# A nanobody interface with cytidine deaminase

Target, cytidine deaminase from an Acidobacteriota bacterium: MSNVPLLELKKLIARAYAPYSDFKVAVIIRDRNGKVANGVNVENASYGLTSCAERNAVFSFVANGLEKPAELFLYTETEAFTAPCGACRQVLMEFDPNLPIVMINRDGEEKRVGIRELVPMPFGPEDLDDAK

Starting nanobody, numbered sequentially along the chain: QVQLQESGGGLVQAGGSLRLSCAASGSSISLYSVGWYRQAPGKLRELVAAIFTDGSTEYADSVKGRFTISRDNAKNTVYLQMNSLKAEDTAVYYCNASQMVGSYVPFYWGQGTQVTVSS

This is the structural model for those sequences.
């Protein structure tokens, strides 16, 4: 049986602040003890100040005193799977370079990768460099 | 904690209807978001309908207008009314209940009920 908290991700994503792109992302990180920390993206009109859901979830994870992360669930209301951006990959690698990433689409379909395996994912410098 | 038991599956002709039940015990179903999922052989499991604690609902595009999710708190049960059934609706249907409690997201699955739509 899937352990993805899809309905809670759907509730969480409604809280994302994305007035400029309309692209909302929700993240739940579960630690090895079953505790969770959450994040949604929070955009800024100055795009370099936008904070991604993954980063916000890591900040919450640390601030709430959670231990070693076990899984990260990344949810978008899109048909395609969304991989973490480069900045967020760097943040996640600092935590655990072997962290399982579970990407979930609008229909609840899952794609599971490790953070290191995301190199073959479609991600180019233009996804972030244009915003800097 | 909550335990979930699905029922109401079976064999039905295309164009027919079925009502699935997800009966909860051990806790009030009103405390949970509840989703109906389905999985056909060789396919990924997909969410088909959800009802949230505030009463709002969501449906997969493939079932909109044909399926209705509802909750009866007095019977501690969530229903999936499936109308205008098609062969592609053939699958095992599962219910799932979840909630956020402090820093935990407990969630629970039923054992599943088979729906088979003959053409």
């Amino acid at each position: 049986m899937s352990n993805v908290p899809l309905l809670e991700l759907k509730k969480l994503i409604a809280r994302a602040y994305a007035p400029y792109s309309d692209f909302k992302v929700a993240v739940i990180i579960r630690d090895r003890n079953g505790k969770v920390a959450n994040g949604v993206n929070v955009e800024n009109a100055s795009y370099g100040l936008t904070s991604c859901a993954e980063r916000n979830a890591v900040f919450s994870f640390v601030a709430n005193g959670l231990e070693k992360p076990a899984e990260l669930f990344l949810y978008t209301e899109t048909e395609a799977f969304t991989a973490p951006c480069g900045a967020c990959r760097q943040v996640l690698m600092e935590f655990d370079p072997n962290l399982p990433i579970v990407m979930i689409n609008r229909d609840g379909e899952e794609k599971r990768v490790g953070i290191r395996e995301l190199v073959p994912m479609p991600f180019g410098p233009e996804d972030l460099d244009d915003a800097k | 904690q909550v335990q979930l038991q699905e029922s109401g599956g079976g064999l039905v002709q295309a164009g027919g209807s079925l009502r699935l039940s997800c009966a909860a015990s051990g806790s009030s179903i009103s405390l949970y978001s509840v989703g109906w999922y389905r999985q056909a052989p060789g396919k990924l499991r997909e969410l088909v309908a959800a009802i949230f604690t505030d009463g709002s609902t969501e449906y997969a595009d493939s079932v909109k207008g044909r399926f209705t999710i509802s909750r009866d708190n007095a019977k501690n049960t969530v229903y999936l009314q499936m109308n205008s059934l098609k062969a592609e609706d053939t699958a095992v249907y599962y219910c799932n209940a979840s909630q956020m409690v402090g820093s935990y997201v407990p969630f629970y699955w039923g054992q599943g009920t088979q729906v088979t739509v003959s053409s």

All structures and binding effects described here, however plausible, are computed rather than measured.

## CDR3 around target Glu8 and Val36

Trial 1 introduces Q99N+Y104N, and the result is predicted to be a better binder than the starting sequence. Binder Gln99 only grazes target Glu8, whereas Asn99 forms a backbone hydrogen bond to it. Binder Tyr104 rests against target Gly34 and Lys35, and the smaller Asn104 hydrogen-bonds to Lys35 instead.

The neighbouring residues also adjust. Binder Ser98 now packs against target Glu8, and binder Met100 gains a backbone hydrogen bond to Glu8 and a contact with target Ile28, while binder Val105 loses its contact with Glu8. The loop may be seated more closely, although neither change can be credited separately. This variant becomes the parent sequence, on which further changes are made.

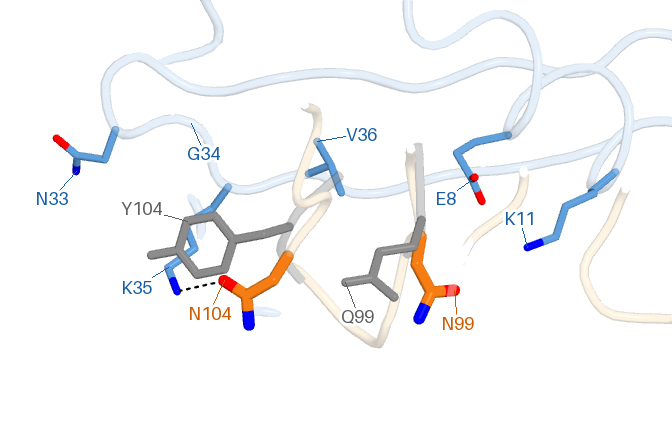
Q99N+Y104N near target Glu8, Gly34 and Lys35, with old side chains in gray, new ones in orange and target residues in blue. Here and below, any dashes link polar atoms that lie close in one sampled model; the text follows the consensus of the predictions, so the two can differ.

In trial 2, N99Q+S103L is expected to leave the binder holding the target about as tightly as the parent sequence. The restored Gln99 gives up the hydrogen bond to target Glu8. Binder Leu103 keeps the serine's contact with target Lys35 and its main-chain hydrogen bond with Val36, and also reaches target Asn64. Binder Met100 loses contact with target Val36 and Asn38. Gains and losses may cancel, or both changes may matter little. The parent sequence is retained.

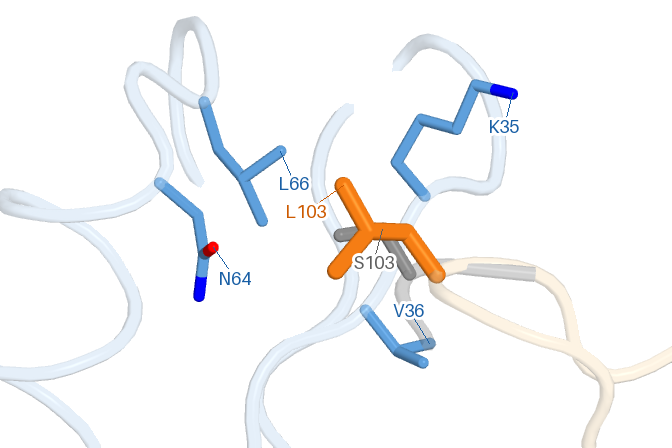
S103L beside target Lys35, Val36, Asn64 and Leu66.

The V34T+F107P variant of trial 3 is predicted to bind far less tightly than the parent sequence. In the parent, binder Val34 of CDR1 hardly meets target Leu7, while binder Phe107 lies across target Asn3, Val4 and Pro5. The variant cannot be placed reliably on the target, so its contacts are unknown. Proline removes a broad aromatic surface and restricts the backbone, and threonine adds polarity at a position that probably supports the nanobody fold. Either could be responsible, and neither is kept.

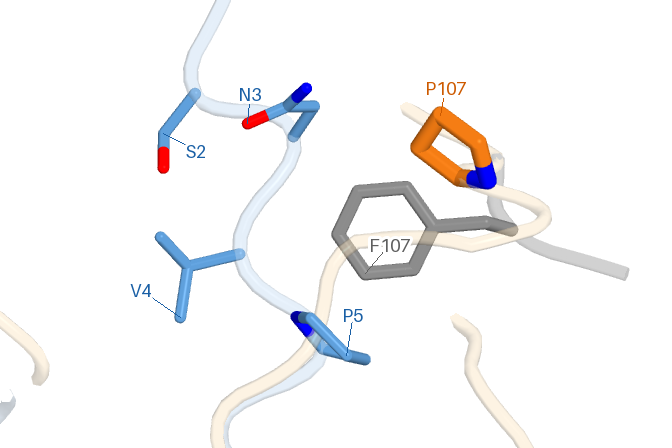
F107P superimposed on the parent pose, with target Ser2, Asn3, Val4 and Pro5.

With M100L, in trial 4, the modelled binder holds the target far less firmly. Binder Met100 lies against target Glu8, Ile28, Val36 and Asn38. Leu100 preserves the backbone hydrogen bond to Glu8 but none of this packing, and binder Ser98 also stops packing against Glu8. Leucine is hydrophobic like methionine but shorter and branched, which suggests that this site needs reach and shape more than hydrophobicity alone. Met100 stays in the parent sequence.

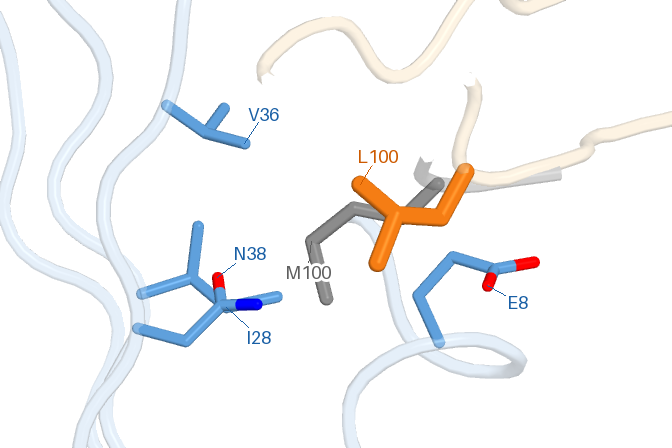
M100L among target Glu8, Ile28, Val36 and Asn38.

In trial 5, S98T+G102T renders the binder much less sticky toward the target in the prediction. The parent's Ser98 both hydrogen-bonds to target Glu8 and packs against it, while its Gly102 only skims target Val36. No dependable binding mode emerges for the variant. Threonine retains a hydroxyl, but its extra methyl group may crowd position 98, and its branching may restrict a turn at position 102. The two effects cannot be separated here, and the pair is discarded.

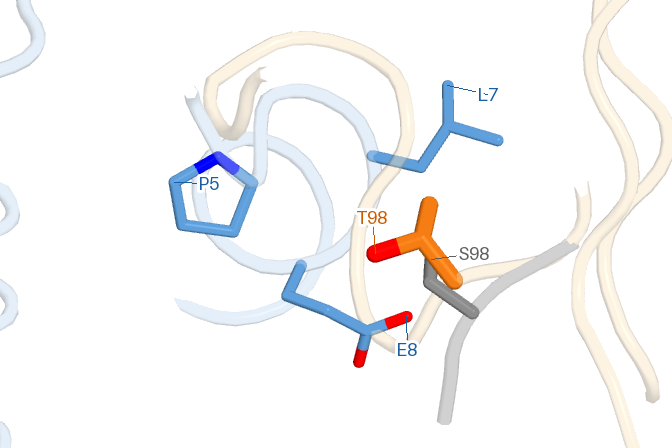
S98T overlaid on the parent pose, near target Pro5, Leu7 and Glu8.

Trial 6, V105I, improves predicted affinity for the target. Binder Val105 contacts only target Val36, whereas Ile105 also reaches target Pro5 and Glu8. One additional carbon appears to fill the space between the target's N-terminal segment and the strand carrying Val36, while preserving the β-branched shape that suits an extended backbone. Ile105 joins the parent sequence.

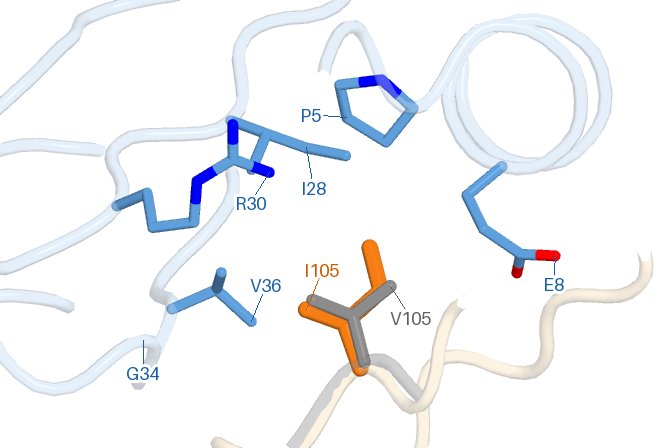
V105I with target Pro5, Glu8, Ile28 and Val36.

Trial 7 places V34N+S98Y in the binder, which is predicted to be a far poorer binder than the parent sequence. Binder Val34 has only marginal contact with target Leu7, and binder Ser98 sits against target Glu8 with a hydrogen bond. The variant's position on the target is uncertain. Tyrosine may be too large to reproduce the serine's close fit, and asparagine may disturb the nanobody's core. Both positions have now featured in two large losses, but always alongside another change. Neither change is carried forward.

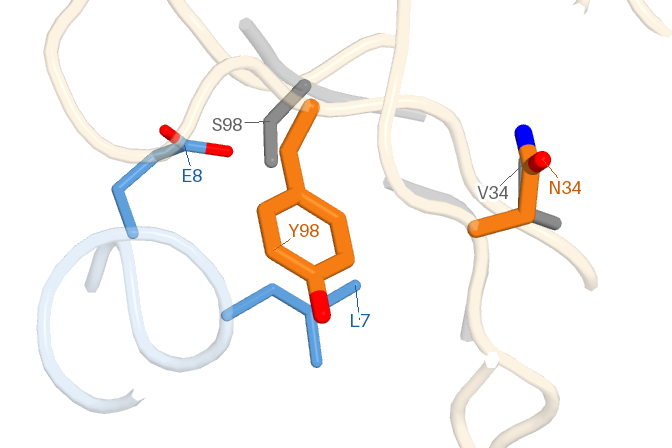
V34N+S98Y laid onto the parent pose, beside target Leu7 and Glu8.

## CDR2 on the target's N-terminal helix

In trial 8, F52L is expected to leave the binder holding the target less tightly. Binder Phe52 covers target Leu7, Lys10 and Lys11 on one face of the helix, and Leu52 scarcely reaches any of them. Lysine has a long hydrocarbon stem beneath its charge, so a broad ring plausibly suits this patch better than a smaller aliphatic group. Binder Asp61 also comes near target Asp107, which may add repulsion. Phe52 is retained.

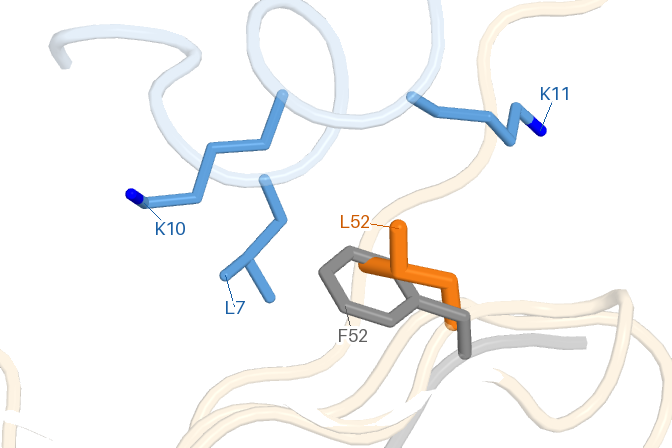
F52L facing target Leu7, Lys10 and Lys11.

## CDR3 from the target strand to the N-terminal tail

Taken as a whole, the S103F+F107S variant of trial 9 is predicted to bind less tightly than the parent sequence. Binder Phe103 keeps the contacts with target Lys35 and Val36 and adds Asn64, as leucine does. Binder Ser107, however, makes no persistent contact where Phe107 covers target Asn3, Val4 and Pro5.

Elsewhere, binder Ile105 gains target Ile28, but binder Ser98 and Met100 lose packing against target Glu8 and Asn38, respectively. Uncovering the target's tail is a plausible cause of the decline, though it is not tested alone. The parent sequence stands.

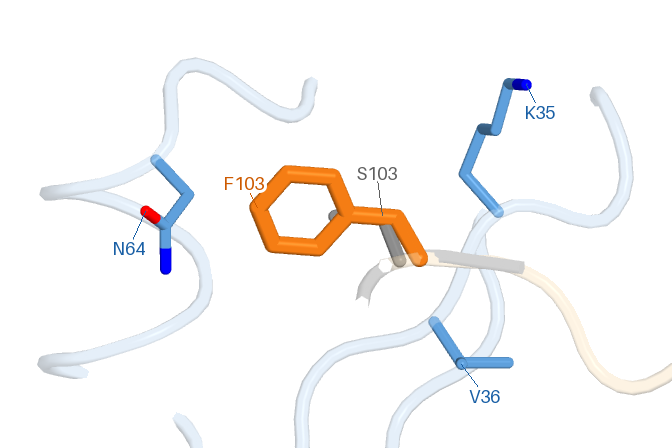
S103F next to target Lys35, Val36 and Asn64.

With G102Y, in trial 10, the binder is computed to hold the target far less firmly. Binder Gly102 only brushes target Val36, Tyr102 finds no stable partner, and binder Ile105 gains a contact with target Ile28. These contacts do not explain the loss. Glycine can adopt backbone angles that are costly for other residues, so the loop may depend on it to turn, an inference that also fits S98T+G102T. The glycine stays.

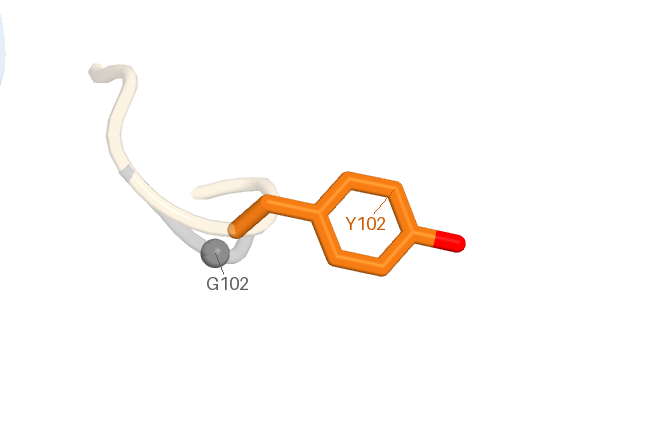
G102Y, with no target residue close enough to be drawn.

In trial 11, M100Y+F107L renders the modelled binder stickier toward the target. Binder Tyr100 still lies against target Glu8 and now hydrogen-bonds to target Asn38, giving up the methionine's packing against Ile28 and Val36 and its backbone bond to Glu8. A long, rigid ring with a polar tip seems well suited to spanning this site. Binder Leu107 touches only target Asn3, a smaller footprint than that of Phe107.

The framework also gains contacts: binder Tyr37 meets target Leu6, binder Leu44 meets target Glu109, and binder Arg45 forms a salt bridge with target Glu110. Binder Ser98 loses its packing against target Glu8, and binder Asn104 its hydrogen bond to target Lys35. The benefit may therefore involve a shift of the whole nanobody, and it can be assigned only to the pair. Both changes enter the parent sequence.

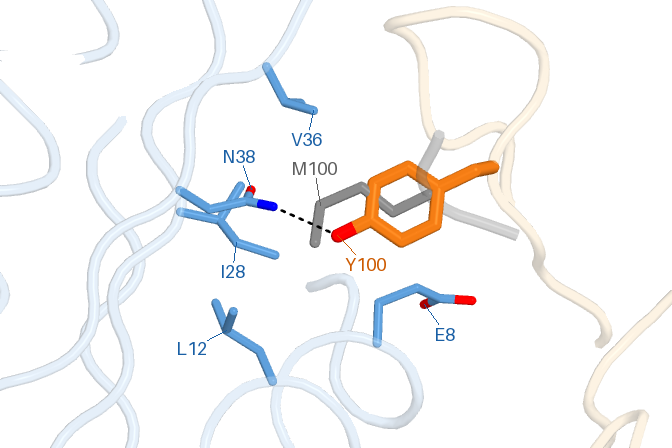
M100Y among target Glu8, Leu12, Ile28, Val36 and Asn38.

Trial 12, Y100N+L107Y, greatly weakens predicted affinity. The parent's Tyr100 spans target Glu8 and Asn38, and its Leu107 rests on target Asn3, but no trustworthy contacts can be assigned to the variant. Asparagine is probably too short to bridge the same distance. Earlier parent sequences accommodate an aromatic ring at position 107, which casts more suspicion on position 100, although a penalty from the new hydroxyl cannot be excluded. The pair is dropped.

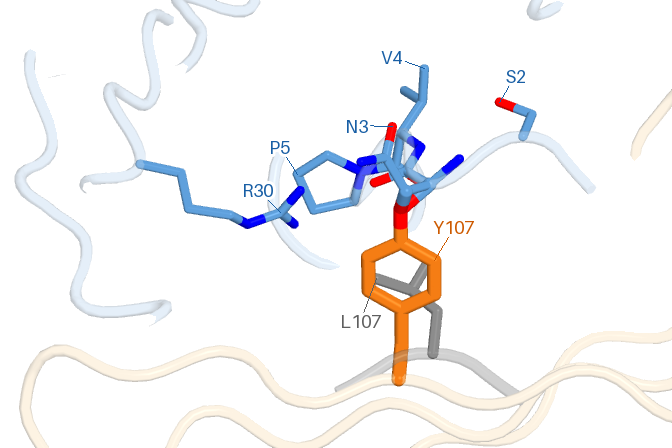
L107Y near target Ser2, Asn3, Val4, Pro5 and Arg30.

Trial 13 introduces Y100R+N104L, giving what is expected to be a much poorer binder than the parent sequence. In the parent, Tyr100 hydrogen-bonds to target Asn38, and Asn104 sits against target Gly34 and hydrogen-bonds to the backbone of Asn33 and Gly34. The variant has no well-defined placement. Arginine has length but would bring a charge near the hydrophobic target residues Ile28 and Val36, and a leucine side chain cannot form hydrogen bonds. Either mismatch could contribute, and the parent sequence is unchanged.

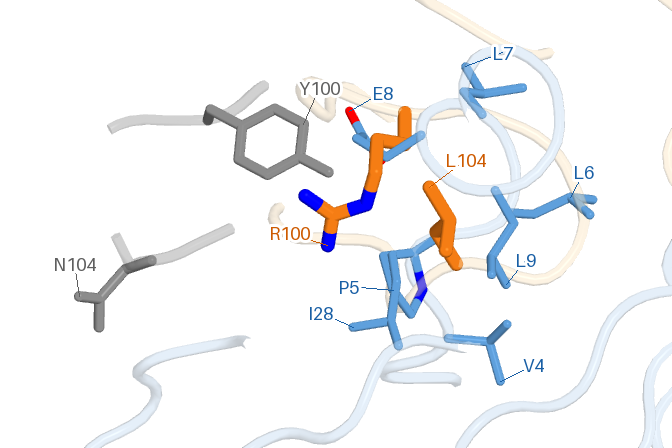
Y100R+N104L superimposed on the parent pose, with target Val4 through Leu9 and Ile28.

## The three CDRs across the target helix and strand

In trial 14, A50F is predicted to leave the binder holding the target far less tightly. Binder Ala50, in CDR2, sits directly against target Leu7, and with phenylalanine there the complex has no reliable arrangement. Target Leu7 is already surrounded by binder Ser33, Leu47 and Phe52, so the ring probably takes up space that the leucine needs. Ala50 is kept.

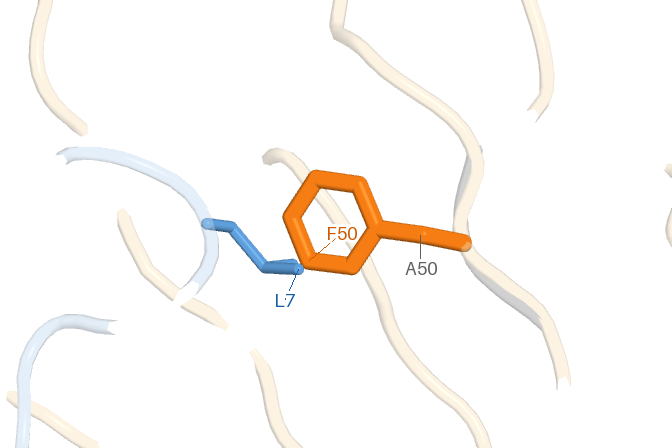
A50F overlaid on the parent pose, beside target Leu7.

The Y100L+I105V variant of trial 15 is computed to bind much less tightly than the parent sequence. Binder Leu100 packs against target Glu8 and makes a backbone hydrogen bond to it, but does not reach target Asn38. Binder Val105 keeps target Glu8 and Val36 and loses Pro5.

Binder Ser98 regains packing against target Glu8, binder Asn104 regains its bond to target Lys35, and binder Glu46 moves away from the like-charged target Asp107. Against this, the salt bridge from binder Arg45 to target Glu110 disappears, as does the main-chain bond from binder Leu47 to target Asp107. The outcome agrees with trials 4 and 6, where the shorter side chain fares worse at each position separately. Neither change is adopted.

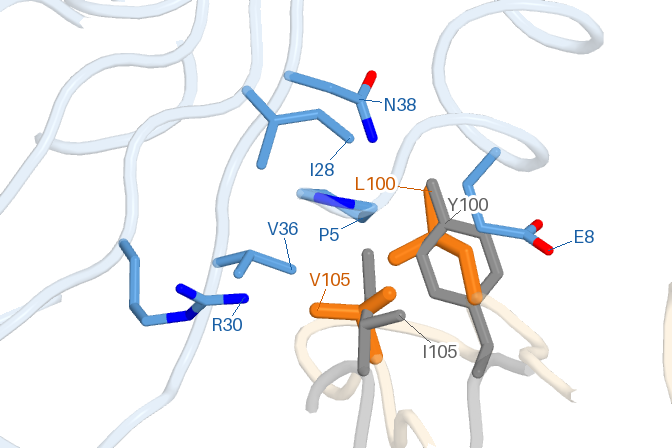
Y100L+I105V with target Pro5, Glu8, Val36 and Asn38.

With E58Y+S103Y, in trial 16, the modelled binder holds the target far less firmly. Binder Tyr58 still lies against target Lys10 but cannot make the glutamate's salt bridge. Binder Tyr103 retains target Lys35 and Val36 and adds Asn64. Binder Ile105 gains target Ile28 and binder Glu46 leaves the vicinity of target Asp107, while binder Arg45 and Ala50 lose target Glu110 and Leu7, respectively.

The missing charge pair at target Lys10 is a reasonable suspect, but the change at position 103 may share the blame. Three larger residues there all reach target Asn64, and none belongs to an improved variant. The parent sequence stands.

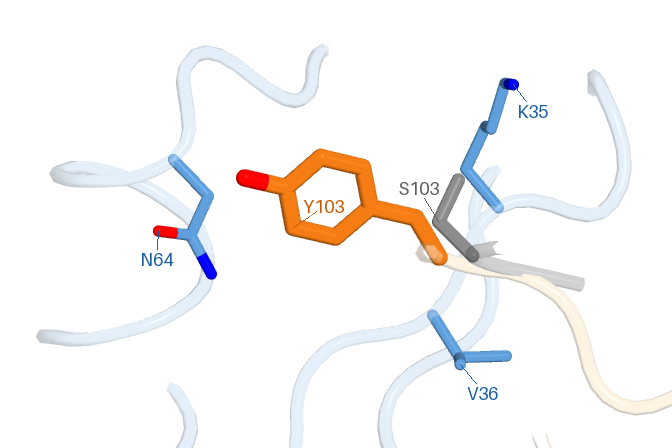
S103Y beside target Lys35, Val36 and Asn64.

In trial 17, S33V renders the binder much less sticky toward the target, according to the prediction. Binder Ser33, in CDR1, lies against target Leu7, and the valine variant cannot be positioned with confidence. Although valine is chemically a natural partner for leucine, its branched side chain may crowd this close contact, as the larger residue appears to do at position 50. Loss of the serine hydroxyl could also unsettle the loop. Ser33 remains.

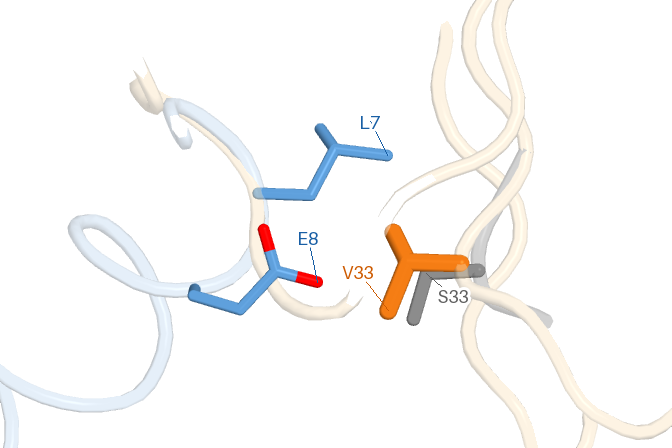
S33V laid onto the parent pose, near target Leu7 and Glu8.

Trial 18, Y100N+N104I, sharply lowers predicted affinity. Binder Asn100 loses the hydrogen bond to target Asn38 and hardly reaches target Glu8. Binder Ile104 exchanges the hydrogen bonds to the target backbone at Asn33 and Gly34 for packing against Lys35. Distant contacts go too: the salt bridges from binder Arg45 and Asp54 to target Glu110 and Lys11, respectively, and the contact of binder Ala50 with target Leu7. This suggests that the CDR3 contacts help to seat the rest of the nanobody. Neither change is kept.

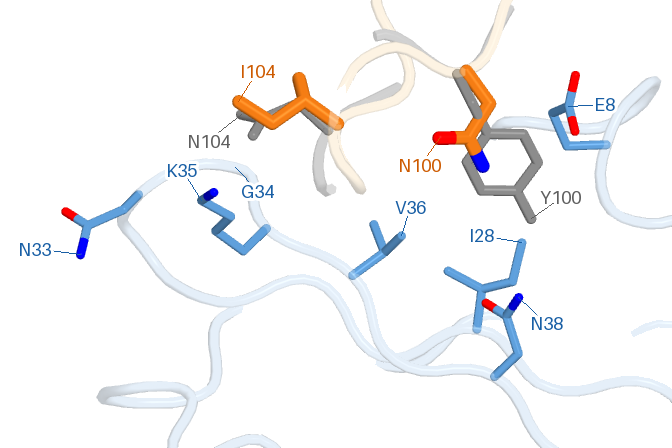
Y100N+N104I with target Glu8, Asn33, Gly34, Lys35 and Asn38.

## The whole interface

The best design is the sequence from trial 11, which carries Q99N+M100Y+Y104N+V105I+F107L, all in CDR3. Its interface is modelled with confidence, and it is predicted to bind far better than the starting nanobody.

Final sequence: QVQLQESGGGLVQAGGSLRLSCAASGSSISLYSVGWYRQAPGKLRELVAAIFTDGSTEYADSVKGRFTISRDNAKNTVYLQMNSLKAEDTAVYYCNASNYVGSNIPLYWGQGTQVTVSS

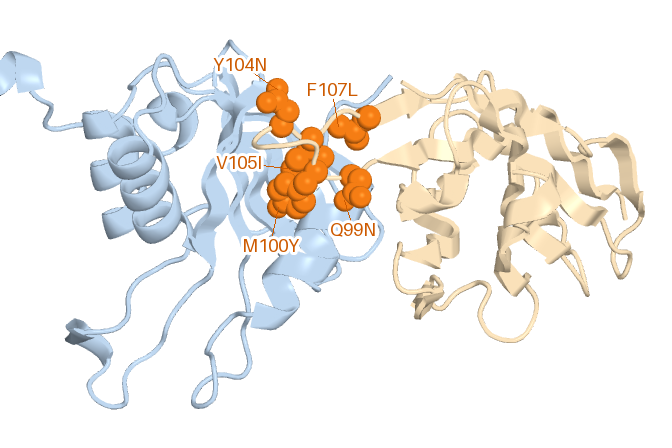
The final complex, with the target in pale blue, the binder in pale orange and the side chains that differ from the start as orange spheres.

The predictions favor a binder that encloses the target's N-terminal helix. Target Leu7 is best met by small residues at binder positions 33 and 50, flanked by Leu47 and an aromatic Phe52. Acidic binder residues Asp54 and Glu58 complement target Lys11 and Lys10. The framework extends the interface, with binder Arg45 paired to target Glu110, and binder Tyr94 and Trp109 against target Met1.

In CDR3, the predictions favor a long, uncharged side chain at position 100 that reaches from target Glu8 to Asn38, and isoleucine at 105 between target Pro5 and Val36. Glycine is preferred at 102. On the weaker evidence of paired changes, they also favor serine at 98 for target Glu8, asparagine at 104 for the target backbone, and a hydrophobic residue at 107 for the target's tail. Serine suffices at 103, where the hydrogen bond to target Val36 comes from the main chain.

The changes to avoid, by the same predictions, are added bulk around target Leu7, shorter side chains at binder positions 52, 100 and 105, and replacement of binder Gly102. Polar replacements for binder Val34, larger residues at 98, aliphatic residues at 104 and loss of the charge at 58 also warrant caution, since each appears only in pairs predicted to bind much more weakly.